User: The target is an aspartyl protease: MKLKYSSAALTFLLILITQSFSYAQQAKEVARIPFENHNGTIILTVKLNDFPRPLRLLFDTGADGMAVGQPLADSIGLKVARTQKASVVGGSMDISVSTGNTVHMGSFDFKNQSIAIFKEMHKEGTDGIIGNTLARHYIVKVDYDGKEMILYNFGDLEEKGGTAIPFSIPSGLFIIPGTLSITMDQPHTGNFVFDTGAAYNLICFRPFVKQHKLLVSGFKADSHGSTTSMGMSTPTFAGKAAAFSFAGMQPIKDMSVTLMAGGGQSESWNPGFDGSIGVGLISNYNFTINMQKKEIYIIPNKKNKK
The starting minibinder is: MIVKIENEDGSVSTFIFPPFLKKVSREELKKAPKDILESMRKAGPIFFDEEDIEDVEEAFKNLD

Predicted structure:
């Protein structure tokens, strides 16, 4: 039996053409921004609005936005649009928000940016942070070997020789799985932020540390530190873990980790993730963040290949 | 420190400010526990419950 007309063939062809256009859209480069590499931390030099002084901003995937401290905000005359409360462990703090800002990155303008203004912001050697607002609008590629950040419009971007890591993005941060073994016989899987703003290998927040007894299950601290919140110090301890792997990658043996001993729990407050992976690990890779695909593509860089 | 900011549209933006980490010798670590534990107890149970204090006590003990 033969169909009298090709309605089904025409419909099928239309579906194929639509799918082909969707798959064939190529990502186009829209900016190429040189950066300074300071032991894996990424510093972008930008101009803000019409202020003549360039700003050095930390590219910080541990932050869902831009932020500066109050002294800088006053010095450059940022206009406050509102004041509000921000939630922290044990209470709240006042912040201000400036809106409608333009960030100039060479010839590329990143418009309509909000900037959070914190009374105290401790980022040595920088004027502030620029967080995941870039990745919300562009594919963001970081080339540590070339010291360039490359922005693409969304679309297909061919990547070779590396691994695509799926992430989830609750609260605007990139969450990937990791497995930590303080000793080899006790692996623990958690959900970790991919955090370019953190100058360490891995930090585990107190709920994860407590749940798995990490401080008391064979851990031997070789250093300590603190986090300050509401004028109070929360102890942290660093030492070696037998192994850590993230996103199913080959485990890293004898890796320094930082464990929080408190300040990360209450019945009314939950961080929503188990810790963060910092530039001690991240800077071994060139990487590409694609928020539409919800993937970070990583490939070993020259530092790692040695 | 983790800071959560509620945006005007009801969404939440999260900022992570990492801890300050100071390397010290094992001898220096052993000398610090009384002051650290007193500070934890003064901050109160919202920040540090008894298990937090016990875990820190045990962590310092394991330095030996």
């Amino acid at each position: 039996m033969k169909l009298k007309y090709s309605s089904a063939a025409l419909t099928f062809l239309l579906i194929l053409i639509t799918q082909s256009f969707s798959y064939a859209q190529q990502a186009k480069e829209v900016a190429r921004i040189p950066f300074e590499n300071h032991n894996g931390t990424i510093i972008l030099t930008v101009k803000l609005n019409d202020f003549p002084r360039p700003l050095r901003l930390l590219f910080d995937t541990g932050a869902d936005g831009m932020a500066v401290g109050q002294p800088l905000a006053d010095s450059i005359g940022l206009k406050v649009a509102r004041t509000q409360k921000a939630s922290v462990v044990g209470g709240s703090m006042d912040i201000s928000v400036s809106t409608g800002n333009t960030v100039h990155m060479g010839s590329f303008d990143f418009k309509n940016q909000s900037i959070a203004i914190f009374k105290e912001m401790h980022k040595e050697g920088t004027d502030g942070i620029i967080g995941n607002t870039l990745a919300r609008h562009y594919i963001v590629k970081v080339d540590y070997d070339g010291k360039e950040m490359i922005l693409y419009n969304f679309g297909d971007l061919e990547e070779k020789g590396g691994t695509a890591i799926p992430f989830s993005i609750p609260s605007g941060l990139f969450i990937i799985p990791g497995t930590l073994s303080i000793t080899m016989d006790q692996p623990h899987t958690g959900n970790f932020v991919f955090d370019t703003g953190a100058a360490y290998n891995l930090i585990c927040f107190r709920p994860f540390v407590k749940q798995h007894k990490l401080l008391v299950s064979g851990f031997k601290a070789d250093s300590h530190g603190s986090t300050t919140s509401m004028g109070m110090s929360t102890p942290t301890f660093a030492g070696k873990a037998a192994a850590f792997s993230f996103a199913g990658m080959q485990p890293i043996k004898d890796m320094s980790v930082t464990l929080m001993a408190g300040g990360g729990q209450s019945e009314s407050w939950n961080p929503g993730f188990d810790g963060s992976i910092g530039v001690g690990l991240i800077s071994n890779y060139n990487f590409t963040i694609n928020m539409q695909k919800k993937e970070i593509y990583i490939i070993p860089n020259k530092k790692n290949k040695k | 420190m983790i800071v959560k900011i509620e945006n005007e549209d009801g969404s939440v933006s999260t900022f992570i400010f990492p801890p300050f980490l100071k390397k010290v010798s094992r001898e220096e670590l052993k000398k610090a526990p009384k002051d650290i534990l007193e500070s934890m107890r003064k901050a109160g149970p919202i920040f540090f419950d008894e298990e937090d204090i016990e875990d820190v006590e045990e962590a310092f003990k394991n330095l030996d």

Reply: All structures and outcomes here are computed, and none has been tested by experiment.

User: What do V12A, S13F and D52N do to the binder?

Reply: Predicted binding is far weaker. Strand residue S13 originally hydrogen-bonds to target D64, and helical D52 forms salt bridges with target R206 and K210. Losing that hydroxyl or charge could be costly, but the mutant has no reliable pose to show which.

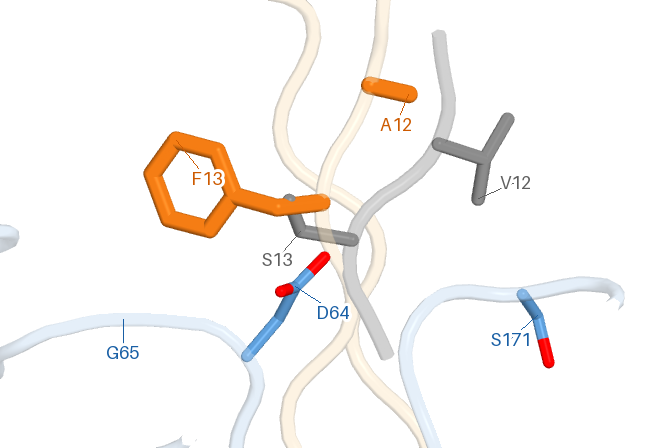
S13F and V12A near target D64, G65 and S171, with old side chains gray, new ones orange and target residues blue. In every panel, a dashed line is a polar contact in that particular model; the discussion ignores those that don't recur across predictions.

User: What about E6R, E8K and V12L?

Reply: The calculation sees little difference. Loop residue 8 trades its salt bridge with target R82 for a like-charge encounter, suggesting that pairing matters little. R6 keeps the backbone bond to target Q84. The starting sequence remains the working design.

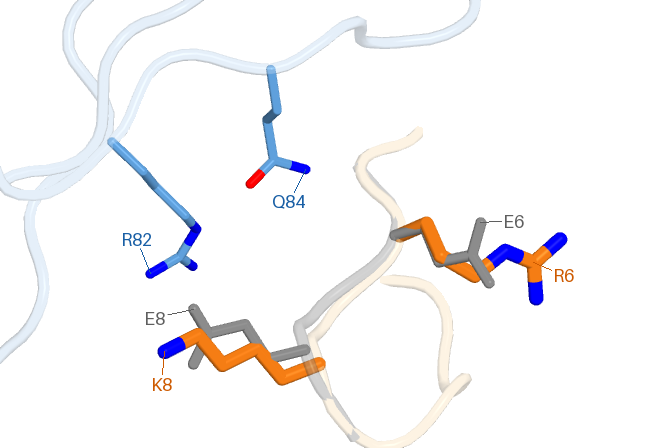
E8K and E6R beside target R82 and Q84.

User: And L21I, V24T and P33A?

Reply: This mutant outperforms in silico and becomes the working design. I21 rests against target T258 as leucine did, and position 33 stays off the interface. In the loop, threonine adds a hydrogen bond to target H224's backbone that valine's side chain cannot make, a plausible but unisolated contribution.

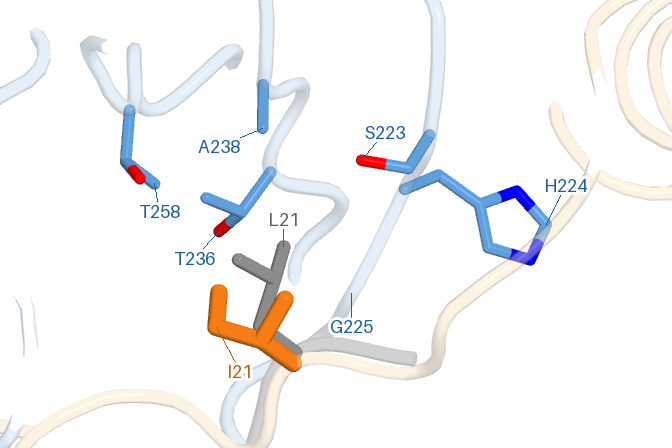
L21I near target H224, T236 and T258.

User: How do I5W, F15T and V56W fare?

Reply: They are expected to hurt binding. On the second strand, F15 covers target A63, D64, G65, A67 and I129, whereas threonine reaches only A63, probably leaving that patch underfilled. Both tryptophans touch more of the target without rescuing the mutant.

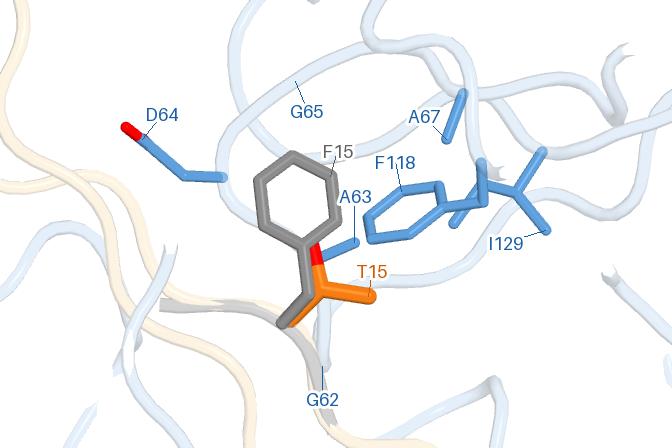
F15T among target A63, G65, A67 and I129.

User: What happens with M1V, K4F and K22L?

Reply: The calculation disfavors them. On the first strand, F4 still lies against target W269 and P271 but lacks lysine's hydrogen bond to the N270 backbone, a possible cost. V1 loses target M93, while L22 keeps its backbone pairing with target H224.

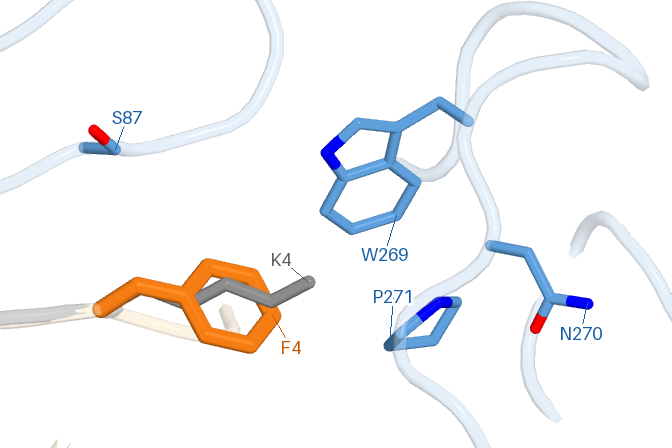
K4F beside target W269, N270 and P271.

User: And I5E, F15W and E58H?

Reply: Predicted binding is weaker. E5 gives up nonpolar contact with target I95 for a hydrogen bond to Q84. W15 spreads onto target M66, A116 and F118, though a wider footprint need not fit better. H58 still touches target V216.

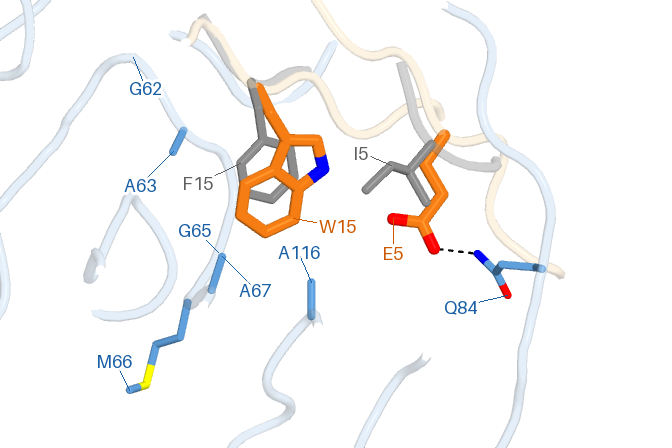
F15W and I5E near target M66, Q84 and A116.

User: What do T14M, F20K and A59L do?

Reply: They are predicted to strengthen binding and join the working design. On the second strand, M14 keeps threonine's contacts and adds target P271 and S171, including a backbone bond to S171. On the second helix, L59 nestles among target L215, F219, A221 and F237, where alanine made scant contact. Fuller nonpolar packing probably outweighs K20's lost backbone bond to target S226.

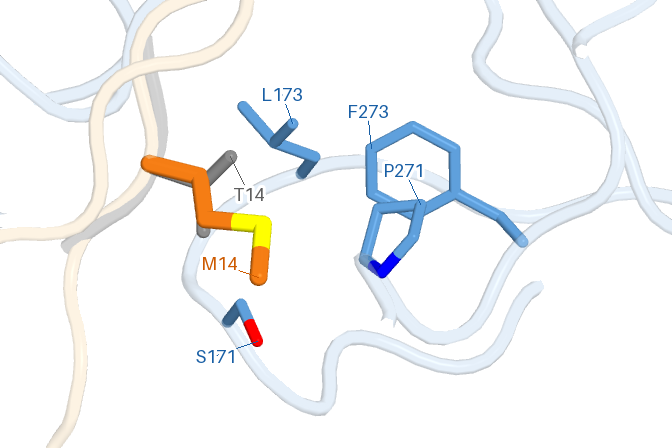
T14M among target S171, L173, P271 and F273.

User: How about F15Y, K22Q and F47M?

Reply: Predicted binding is essentially unchanged, so the working design stays. Y15 covers the same patch as phenylalanine, and Q22 keeps the backbone pairing. Loop residue M47 loses target V89 and G90 but retains M232, suggesting its ring is dispensable.

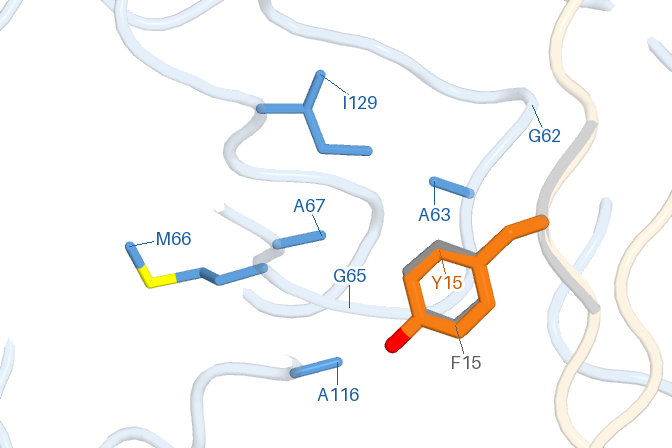
F15Y near target A63, G65, A67 and I129.

User: And I2L, F17L and D55E?

Reply: The mutant underperforms in silico. L2 keeps isoleucine's largely aromatic neighbors, and E55 preserves the salt bridges to target R206 and K213. The likelier cost is strand residue 17, where leucine loses phenylalanine's contacts with target F118 and M121.

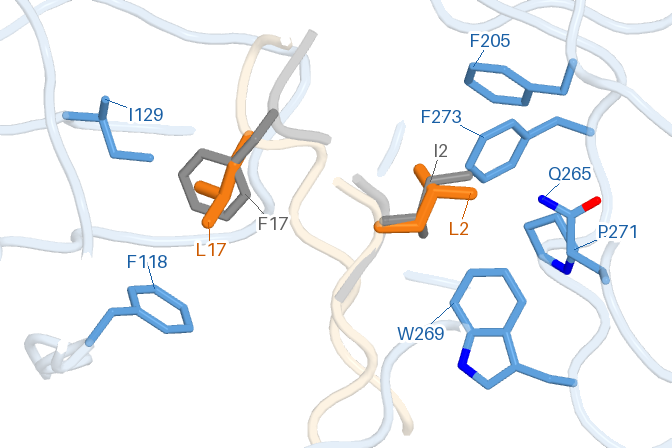
I2L and F17L with target F118, I129, F205, W269 and F273.

User: What about K4M, F17L and V56Y?

Reply: These are strongly disfavored by the calculation. M4 loses target W269 and the hydrogen bond to N270, and L17 has no lasting target contact. On the second helix, Y56 leaves target F237 for L215 and A261. Any of these could contribute.

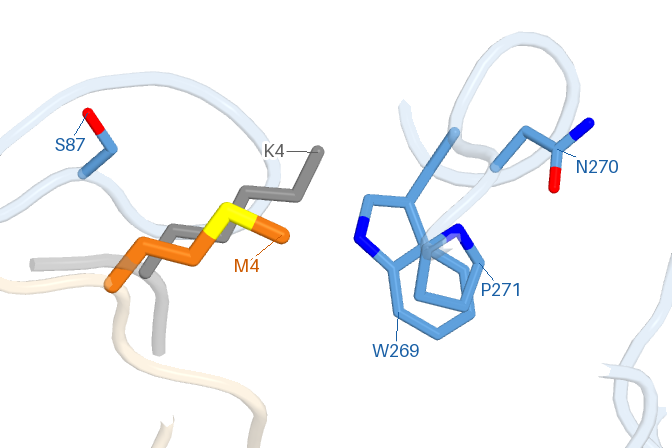
K4M near target S87, W269 and N270.

User: How do K20Y, K23S and F47T compare?

Reply: They are about neutral in silico and are not carried forward. Y20 restores backbone pairing with target S226, and S23 adds hydrogen bonds to target H224. Loop residue T47 keeps target M232 but loses V89, G90 and the backbone bonds to G263 and G264. Gains and losses may cancel.

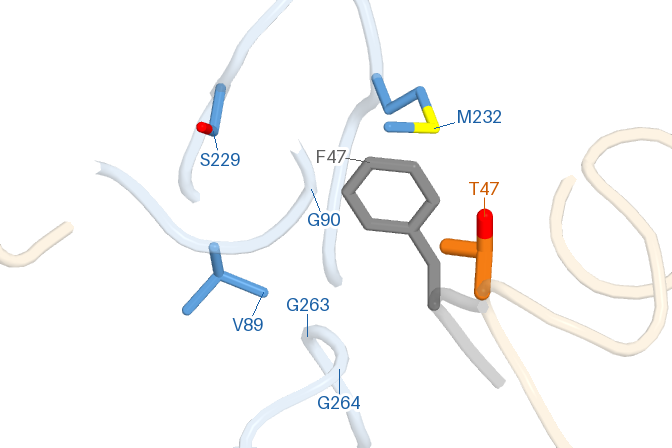
F47T near target V89, G90, M232 and G263.

User: And F15W, P19V and D55Y?

Reply: Predicted binding is much weaker. Y55 replaces the salt bridges to target R206 and K213 with uncharged contacts, probably a poor trade on a basic surface. In the loop, V19 loses target T236, while W15 gains target M66 and A116 but loses F118.

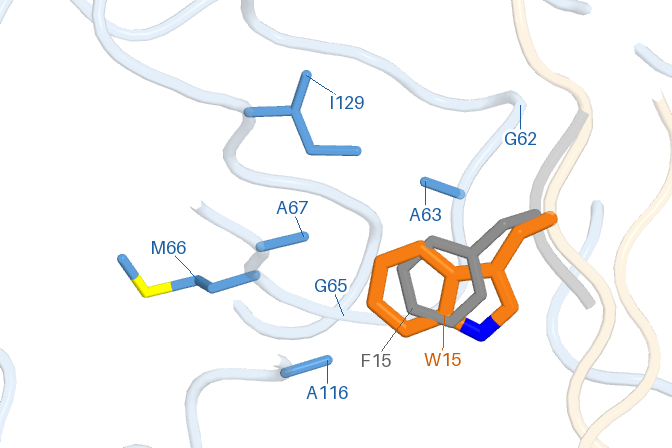
F15W among target M66, A67, A116 and I129.

User: What do M14L, P19L and N62Y do?

Reply: They are expected to weaken binding. The shorter L14 misses target P271, and helical Y62 loses the backbone bond to target K220. Like valine, L19 loses target T236, hinting that proline's ring shapes this loop to fit.

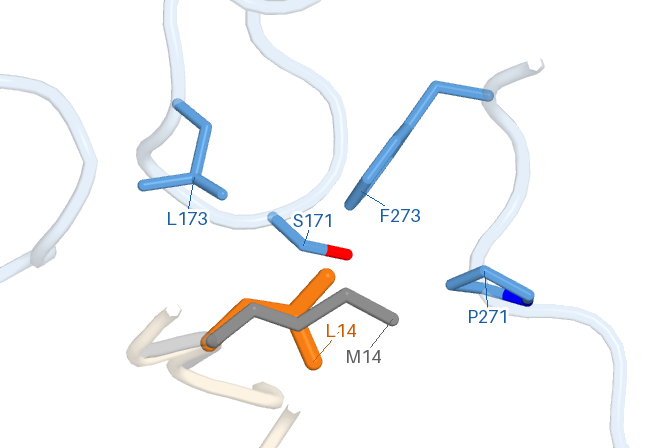
M14L beside target S171, L173, P271 and F273.

User: And I36M, M40E and E51Q?

Reply: The mutant underperforms badly in silico. On the first helix, M36 loses isoleucine's close fit against target H224, P235 and F237, and E40 exchanges target P235 for a salt bridge with R206. Q51 loses its salt bridge to target K213. The new charge pair apparently cannot compensate.

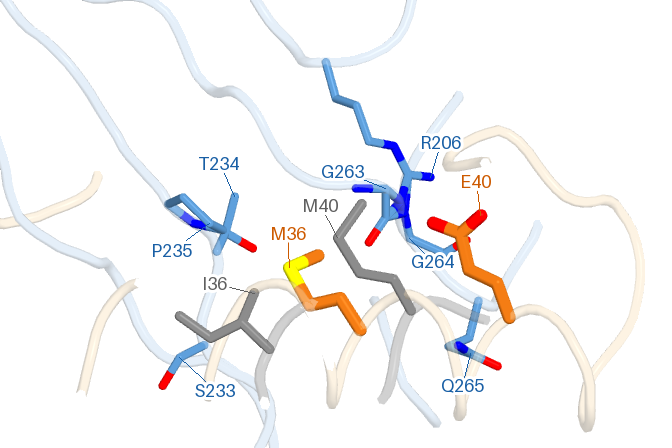
I36M and M40E near target R206 and P235, with the old binder laid onto the new pose.

User: Which design is best overall?

Reply: The working design, carrying T14M, F20K, L21I, V24T, P33A and A59L, has a confidently modelled interface and far stronger predicted binding than the start: MIVKIENEDGSVSMFIFPPKIKKTSREELKKAAKDILESMRKAGPIFFDEEDIEDVEELFKNLD

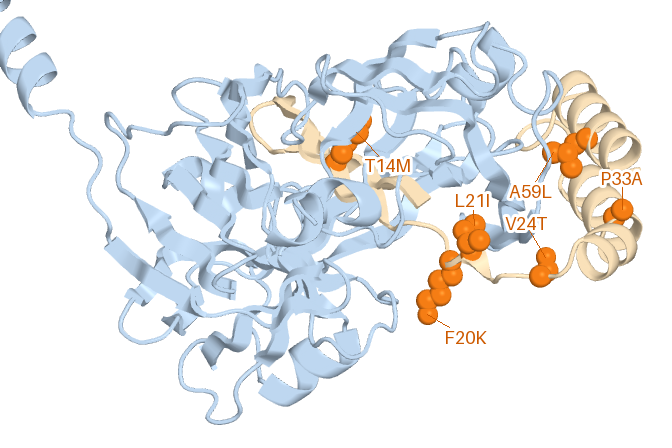
The final complex, with the target pale blue, the binder pale orange and side chains that differ from the start as orange spheres.

User: What does this target want from a binder?

Reply: The mutations came in groups, so individual preferences are inferences. The predictions favor strands that pair with the target's backbone and present well-fitted nonpolar side chains: methionine at binder position 14, phenylalanine or tyrosine at 15, and phenylalanine at 17. They also favor retaining binder K4 and S13 for hydrogen bonds, P19 in the loop, and T24 near target H224.

On the helices, they favor binder I36, M40, V56 and L59 against the nonpolar surface around target P235 and F237, and acids at binder 51, 52 and 55 facing target R206, K210 and K213. Binder positions 8, 20 and 47 appear tolerant. The calculation argues against neutralizing those acids, shrinking binder residues 15 or 17, and placing tryptophan at 5 or 15 or a large aromatic at 56.